# Side-chain changes in a nanobody directed at a KEOPS complex subunit

The surface covered by this nanobody lay where the edge of a β-sheet met a helix in a KEOPS complex subunit from Candidatus Thermoplasmatota. It offered exposed strand backbone and a strip of nonpolar side chains bordered by glutamates and arginines. Both the structures and the effect of each change on binding were computed rather than measured.

Target sequence: MRSAVIEIEFEERKDLDIIFRSVKPEVEKEIPKTKVSIEKIDNKMMILRIESKDTSSLRAACNSFLRWIETARSVKEVIEVEDN

Starting nanobody sequence: QVQLQESGGGLVQAGGSLRLSCAASGGTSSLYSMGWFRQAPGKEREFVAASDRSGGSTYYADSVRGRFTISRDNAKNTVYLEMNSLKPEDTAVYYCAAITLRVRSPYSELAYLFWGQGTQVTVSS

Folding the sequences together gives this model.
């Protein structure tokens, strides 16, 4: 059993909230032999926890969810430029 | 589509010095963390050093602390690793790694999304 904990900091609570809401549905999807959770802490941090059977599955899952988080951040950044 | 390109590797005698560079291109204005990992033959890839954006924190593996220095040029989106007092044990392929997110603990390779192809450093005795 292999696991990872990745802590991601945000400067603003609203960014954390929007990105968390965007990513949580992907986290709730069932993935064979892999457990994923995300939490918000202290209004500024998201914690991504992943457990997988082996190292390659763990790497793939970490990459996949970090990409989802990054994509959500990038989309939010574009929307804010146009709305603000 | 961030791309990382390492340079500066080579053959050097024990006690010598090398400076590695890693240039980032392709949508790089938002890179937060950049760092170096290495993999010696028959071993797992291990953390060497990391730097967050300019004016931020630097991090070192215990095995290189005091001998290696990481620095960063934000204008060029480039990270450097100055390696002094090199030992045969430092022989490895050195990989540059990066991510756009602000990750609190940069020691795990699992926290990085973008990787270079690696540059060989060989330290002869």
């Amino acid at each position: 059993m292999r696991s990872a904990v990745i802590e991601i900091e945000f400067e603003e609570r609203k960014d954390l909230d929007i990105i968390f809401r965007s990513v949580k549905p992907e986290v709730e999807k069932e993935i064979p032999k892999t457990k994923v959770s995300i939490e918000k802490i202290d209004n500024k941090m998201m914690i991504l926890r992943i457990e997988s059977k082996d190292t390659s599955s763990l790497r793939a899952a970490c990459n996949s969810f970090l990409r989802w988080i990054e994509t959500a951040r990038s989309v939010k950044e574009v929307i804010e430029v146009e709305d603000n | 589509q961030v791309q990382l390109q390492e340079s500066g590797g080579g053959l050097v005698q024990a006690g010598g010095s090398l400076r590695l560079s890693c240039a980032a291109s392709g949508g790089t204005s938002s890179l937060y963390s950049m760092g170096w990992f290495r993999q010696a033959p028959g071993k797992e890839r291990e953390f060497v050093a990391a730097s967050d954006r300019s004016g931020g924190s630097t991090y070192y593996a215990d095995s290189v602390r005091g001998r290696f220095t990481i620095s960063r040029d934000n204008a060029k989106n480039t990270v450097y690793l100055e390696m002094n007092s090199l030992k045969p044990e430092d022989t490895a392929v050195y990989y540059c790694a990066a991510i756009t997110l602000r990750v609190r603990s940069p020691y795990s390779e699992l926290a990085y999304l973008f990787w270079g192809q690696g540059t060989q450093v060989t330290v002869s005795s």

Residues were numbered sequentially along each chain, without an antibody numbering scheme. The starting binder engaged through its CDR3 loop, in which Arg102 and Arg104 paired their backbones with target Glu9 and Glu7, while Leu101, Leu110 and Leu113 lay along the helix. All mutations were made in the binder, each time on the best design so far, termed the baseline.

## 1. Val103Ile + Glu109Ser + Leu110Phe

In the Val103Ile + Glu109Ser + Leu110Phe variant, the predicted interaction with the target was strengthened. Phe110 kept the leucine's contacts with target Leu58, Arg59 and Cys62 and added Ala4 and Thr55, suggesting that the ring better filled the space between strand and helix. Ser109 replaced a salt bridge to target Arg59 with hydrogen bonds. Ile103 only grazed target Ile6, Glu7 and Ile8, whereas valine had rested against Ile6. The gain could not be assigned to one mutation, and all three entered the baseline.

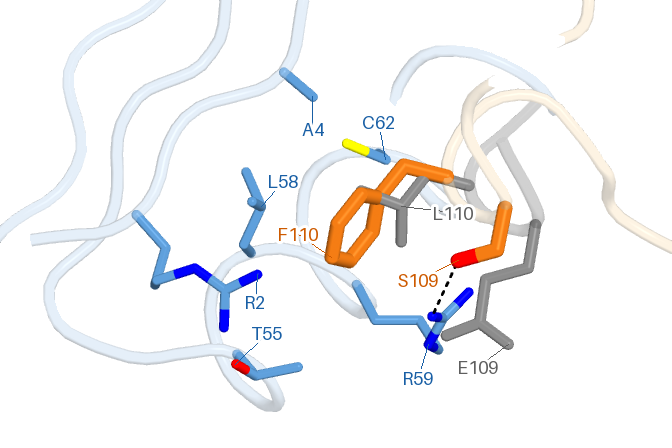
Leu110Phe and Glu109Ser are shown with old side chains in gray, new ones in orange, and target Arg2, Ala4, Thr55, Leu58, Arg59 and Cys62 in blue. Here and below, any dashes link polar atoms that lie close in one sampled model; the discussion ignores those that don't recur across predictions.

## 2. Leu113Ala

As far as predicted binding went, Leu113Ala was detrimental. Leucine had lain across Asn63, Leu66, Arg67 and Glu70 of the target helix, while alanine made only a backbone hydrogen bond to Arg67. A new hydrogen bond from binder Ser30 to target Arg73 apparently did not repay the lost packing, and Leu113 was retained.

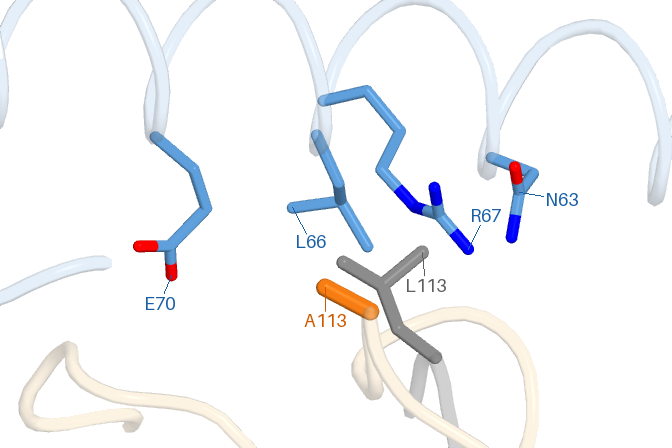
Leu113Ala is shown beside target Asn63, Leu66, Arg67 and Glu70.

## 3. Ile103Phe + Phe110Met

Ile103Phe + Phe110Met was predicted to leave the nanobody binding much less tightly. Phe103 settled against target Ile6 and Ile8, and Met110 kept all the ring's partners except target Thr55. Binder Ser109 lost its backbone hydrogen bond to target Arg59. These modest changes did not explain so large a drop, although crowding at 103 or greater flexibility at 110 may have contributed. Neither mutation was kept.

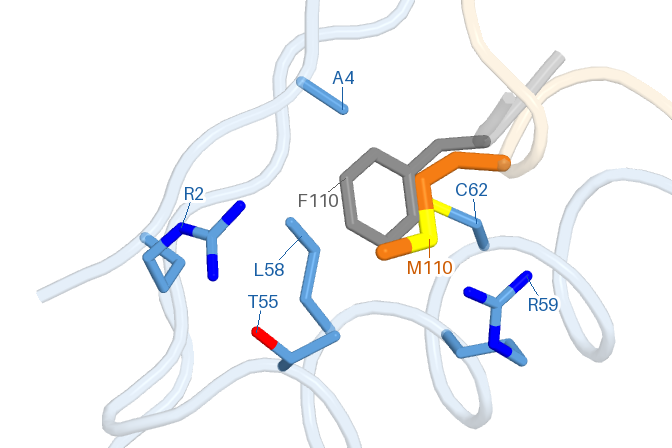
Phe110Met is shown among target Arg2, Ala4, Thr55, Leu58, Arg59 and Cys62.

## 4. Ile99Arg + Leu101Val

When Ile99Arg + Leu101Val was assessed, the modelled binder underperformed the baseline. Arg99 gave up isoleucine's contact with target Leu66 and found no lasting partner. The shorter Val101 still met target Ile8 but no longer reached Ile69 or Glu70, and neighbouring binder Thr100 lost hydrogen bonds to the helix. Either loss of nonpolar contact could have been responsible, and the baseline stood.

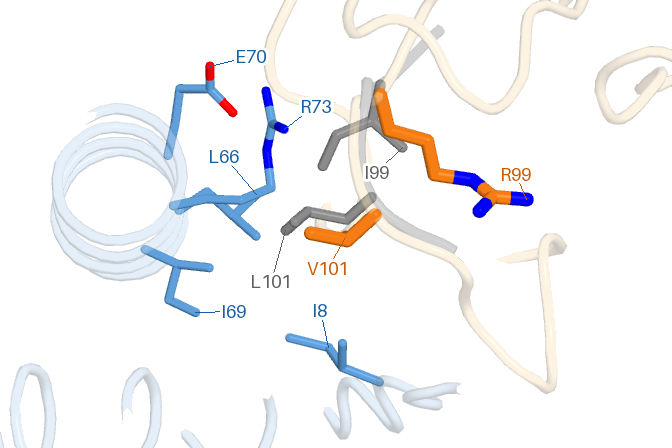
Leu101Val and Ile99Arg are shown with target Ile8, Leu66, Ile69, Glu70 and Arg73.

## 5. Ile99Lys + Ala111Ile + Leu113Ser

In the Ile99Lys + Ala111Ile + Leu113Ser variant, the computed interaction was greatly weakened. The binder could not be placed reliably, so its new contacts were unknown. Plausible causes included a charge beside target Leu66, extra bulk against target Ile6, and removal of the leucine covering the helix. The design was discarded.

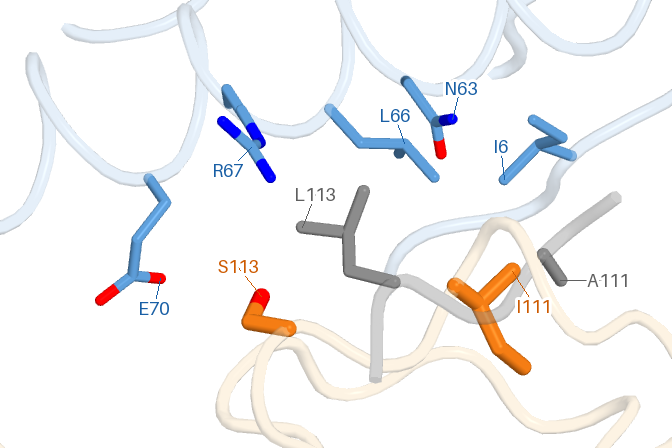
Leu113Ser and Ala111Ile are shown with target Ile6, Asn63, Leu66, Arg67 and Glu70.

## 6. Ala111Met

For predicted binding to the target, Ala111Met was detrimental. Methionine touched target Ile6, as alanine had, and acquired no further partner. Binder Ile103 gained contact with that residue, but Thr100 and Leu101 lost interactions with target Glu70, as did binder Ser109 with target Arg59. The longer side chain may have nudged the loop out of place, and Ala111 stayed.

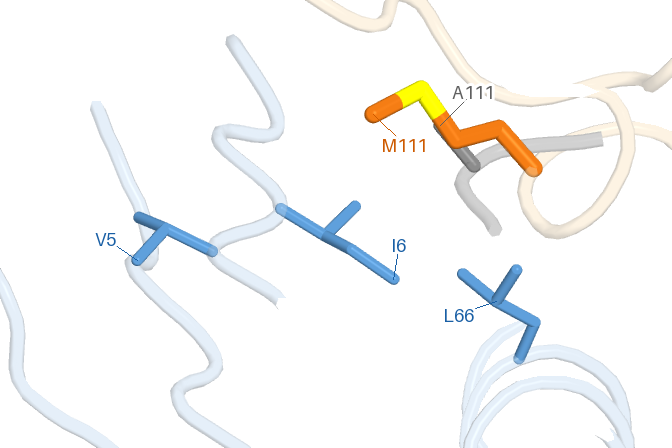
Ala111Met is shown near target Val5, Ile6 and Leu66.

## 7. Thr100Ser + Ser105Arg + Phe110Arg

Thr100Ser + Ser105Arg + Phe110Arg was computed to leave the binder far less tightly bound, and no trustworthy arrangement emerged. In the baseline, Thr100 had hydrogen-bonded to target Glu70 and Arg73, while binder Ser105 had merely brushed target Glu7. Replacing the ring at 110 with a positive charge, in a largely nonpolar site beside target Arg59, was a likely but unisolated liability. None of the mutations was adopted.

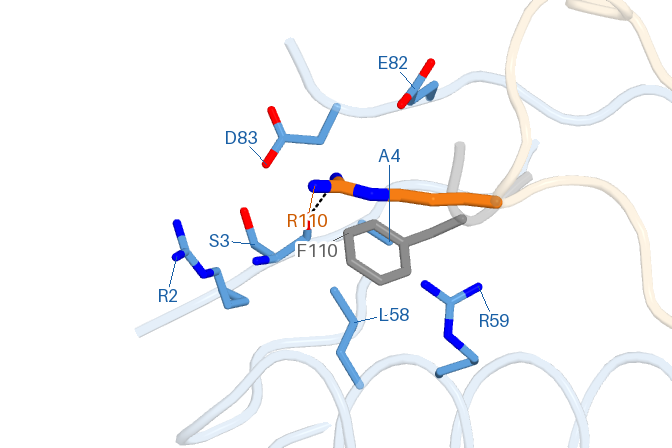
Phe110Arg is shown with target Arg2, Ser3, Ala4, Leu58, Arg59, Glu82 and Asp83.

## 8. Leu101Pro + Phe114Met

On assessment of Leu101Pro + Phe114Met, predicted binding fell far below the baseline. The binder's position was too uncertain for contacts to be read. Leu101 had bridged target Ile8, Ile69 and Glu70, whereas binder Phe114 had only skimmed the helix. Proline would shorten that bridge and constrain the loop backbone, although its effect was not separated from methionine's. The baseline was unchanged.

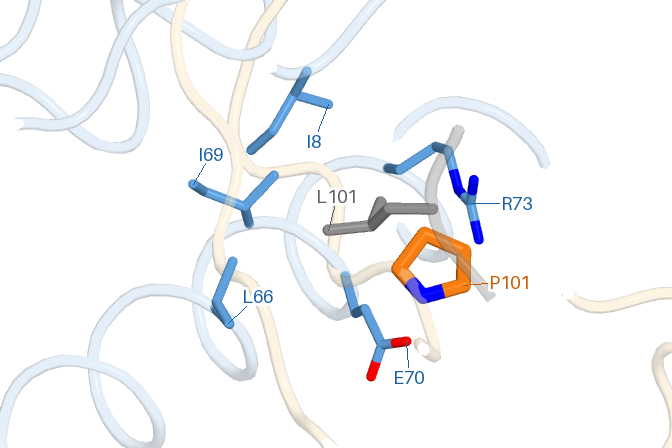
Leu101Pro is overlaid on the baseline's pose, with target Ile8, Leu66, Ile69, Glu70 and Arg73.

## 9. Leu101Phe + Tyr107Ser

In the Leu101Phe + Tyr107Ser variant, the modelled interaction was strengthened. Phe101 retained target Ile8 and Ile69, gave up Glu70, and reached Phe10 and Arg73, consistent with a larger flat side chain fitting between sheet and helix. Binder Thr100 also came to rest against target Arg73, though some contacts elsewhere lapsed. Position 107 had no persistent target partner before or after, but an effect on loop shape remained possible. Both mutations joined the baseline.

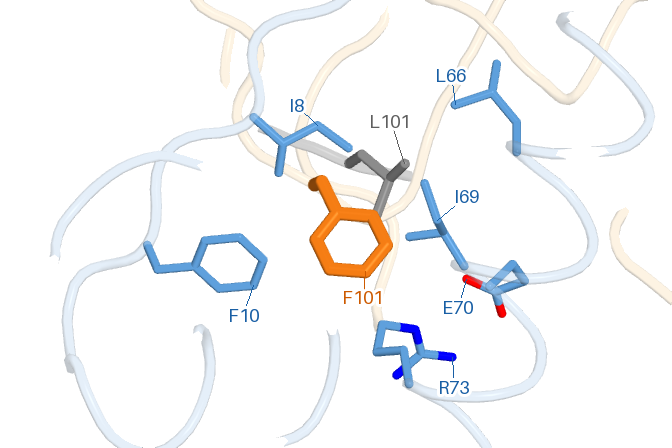
Leu101Phe is shown among target Ile8, Phe10, Leu66, Ile69, Glu70 and Arg73.

## 10. Arg53Lys

As far as computed binding went, Arg53Lys was essentially neutral. This CDR2 position did not consistently engage the target with either side chain, and the charge was conserved, which probably explained the tolerance. The baseline kept Arg53.

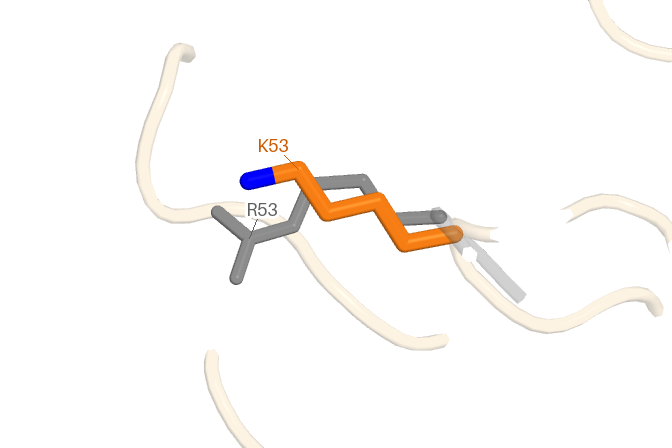
Arg53Lys is shown with no target residue near enough to be drawn.

## 11. Ser30Asn + Phe110Arg

Ser30Asn + Phe110Arg was predicted to leave the nanobody binding much more weakly, with no dependable bound geometry. Ser30, in CDR1, had hydrogen-bonded to target Arg73, and binder Phe110 had covered target Ala4, Leu58, Arg59 and Cys62. The resemblance to design 7 pointed toward the shared Arg110, without clearing Asn30. Both mutations were dropped.

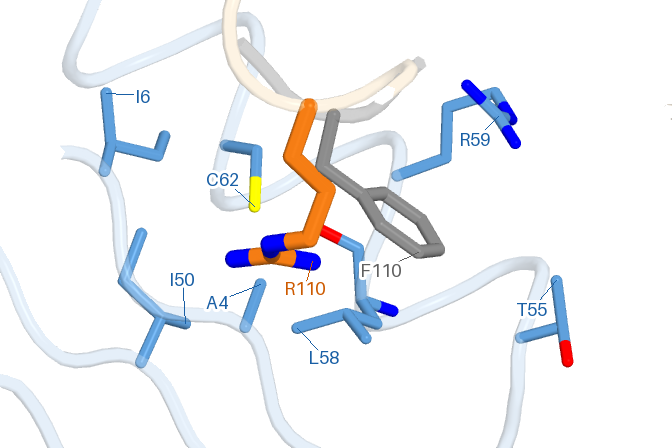
Phe110Arg is overlaid on the baseline's pose, with target Ala4, Ile6, Ile50, Thr55, Leu58, Arg59 and Cys62.

## 12. Ser108Asn

When Ser108Asn was assessed, the binder outperformed the baseline in predicted binding. Serine had lacked a stable partner, whereas asparagine hydrogen-bonded to the backbone of target Val5. Its longer amide side chain apparently reached the strand where a hydroxyl could not. Binder Arg104 also gained contact with target Glu9, while binder Ile99 lost contact with target Leu66. Asn108 was carried forward.

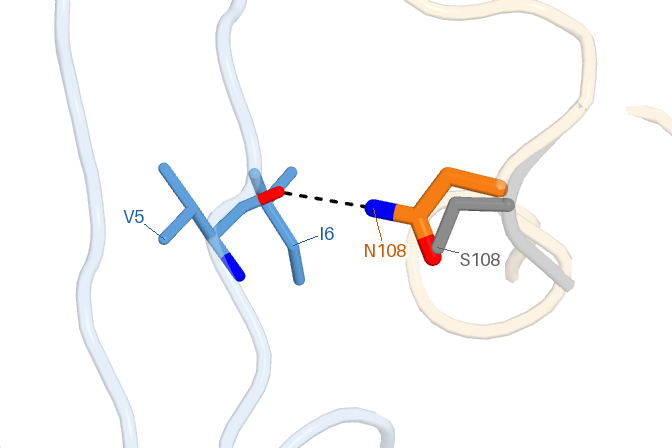
Ser108Asn is shown beside target Val5 and Ile6.

## 13. Phe110Ala + Leu113Gln

In the Phe110Ala + Leu113Gln variant, the predicted interaction was severely weakened. Ala110 touched target Ile6 and made a backbone hydrogen bond to Arg59, but the ring's broad packing was gone. Gln113 kept target Leu66 while losing Arg67 and Glu70, and contacts also shifted around binder Thr100 and Phe101. Removing two hydrophobic anchors together probably loosened the loop, and the design was set aside.

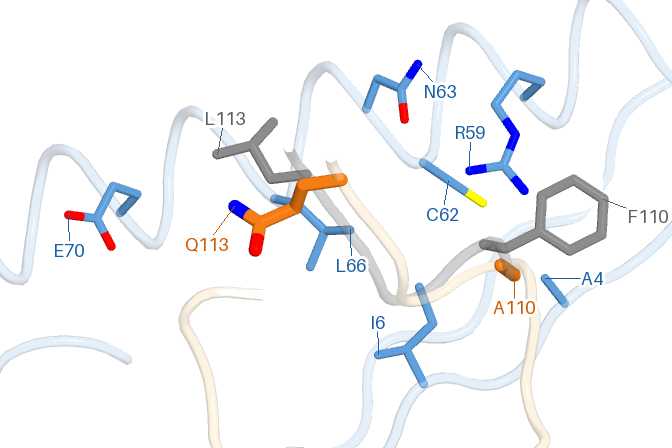
Phe110Ala and Leu113Gln are shown with target Ala4, Ile6, Arg59, Cys62, Asn63, Leu66 and Glu70.

## 14. Ile103Val + Asn108Ser

In terms of modelled binding, Ile103Val + Asn108Ser was strongly detrimental. Both mutations restored starting residues. Ser108 forfeited the hydrogen bond to target Val5, while binder Val103, like isoleucine, made only glancing contact with the strand. Elsewhere, binder Thr100 lost target Arg73 and binder Phe101 lost target Phe10. The drop exceeded the gain in design 12, hinting that Ile103 mattered in a way its own contacts did not reveal. The baseline was retained.

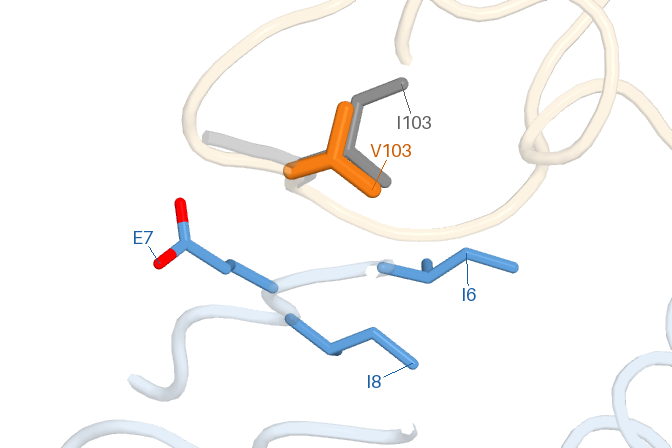
Ile103Val is shown along target Ile6, Glu7 and Ile8.

## 15. Arg104Lys

Arg104Lys was predicted to leave the nanobody binding about as tightly as before. Lysine preserved the backbone pairing with target Glu7 and still lay against Glu7 and Glu9, but lost the salt bridges to both and the contact with Met45. Binder Ser105 gained a hydrogen bond to target Glu7. Either this compensated, or the salt bridges added little to the backbone pairing. Arg104 remained in the baseline.

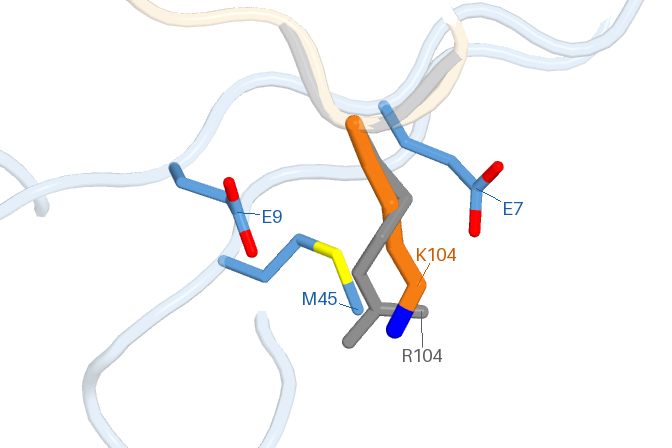
Arg104Lys is shown with target Glu7, Glu9 and Met45.

## 16. Phe101Ile + Ala111Thr + Phe114Trp

On assessment of Phe101Ile + Ala111Thr + Phe114Trp, the modelled binder greatly underperformed the baseline. Ile101 touched only target Ile8, losing Phe10, Ile69 and Arg73. Binder Thr111 and Trp114 kept their predecessors' partners, target Ile6 and Glu70 respectively. The contacts thus implicated position 101, where β-branched valine had also failed to reach the helix, although neither substitution was tested alone. The mutations were not kept.

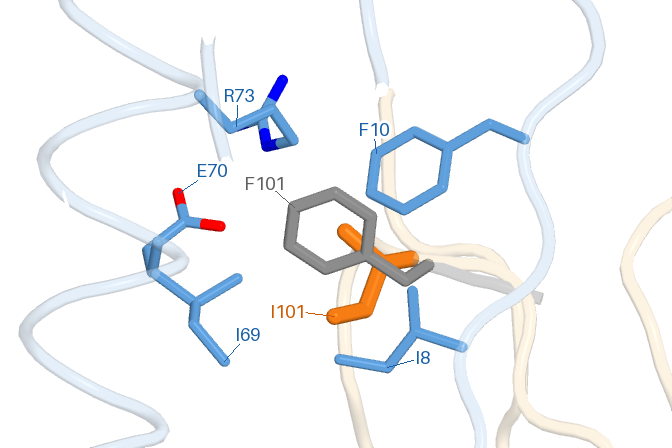
Phe101Ile is shown among target Ile8, Phe10, Ile69, Glu70 and Arg73.

## Final design and target preferences

Design 12 was the best overall and was predicted to bind far better than the starting nanobody. It carried Leu101Phe + Val103Ile + Tyr107Ser + Ser108Asn + Glu109Ser + Leu110Phe, all in CDR3.

Final sequence: QVQLQESGGGLVQAGGSLRLSCAASGGTSSLYSMGWFRQAPGKEREFVAASDRSGGSTYYADSVRGRFTISRDNAKNTVYLEMNSLKPEDTAVYYCAAITFRIRSPSNSFAYLFWGQGTQVTVSS

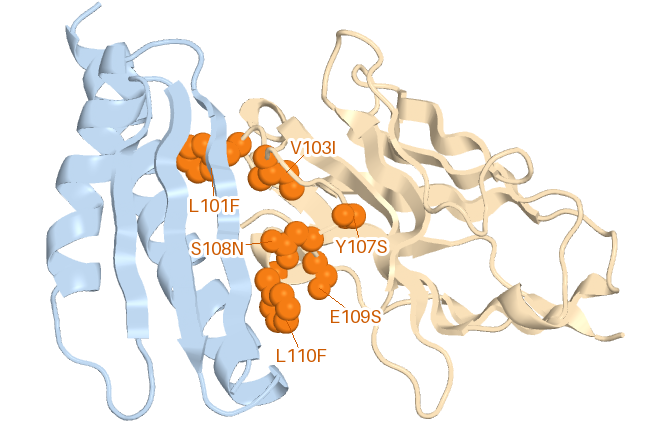
The final complex is shown with the target in pale blue, the binder in pale orange, and side chains differing from the start as orange spheres.

The predictions favored three hydrophobic anchors on the binder: phenylalanine at 101 against target Ile8, Phe10 and Ile69; phenylalanine at 110 against target Ala4, Leu58 and Cys62; and leucine at 113 across the helix near target Leu66. Only position 113 was tested alone, so the aromatic preferences were inferred from combined mutations.

Around these anchors, the favored designs hydrogen-bonded to the target strand through the backbones of positions 102 and 104 and an asparagine at 108, and to the helix through Thr100 and Ser109. They kept isoleucine at 103 and a small alanine at 111, while lysine could stand in for arginine at 53 or 104. The predictions argued against added bulk at 111, proline or β-branched residues at 101, and small, polar or charged replacements for the hydrophobic anchors.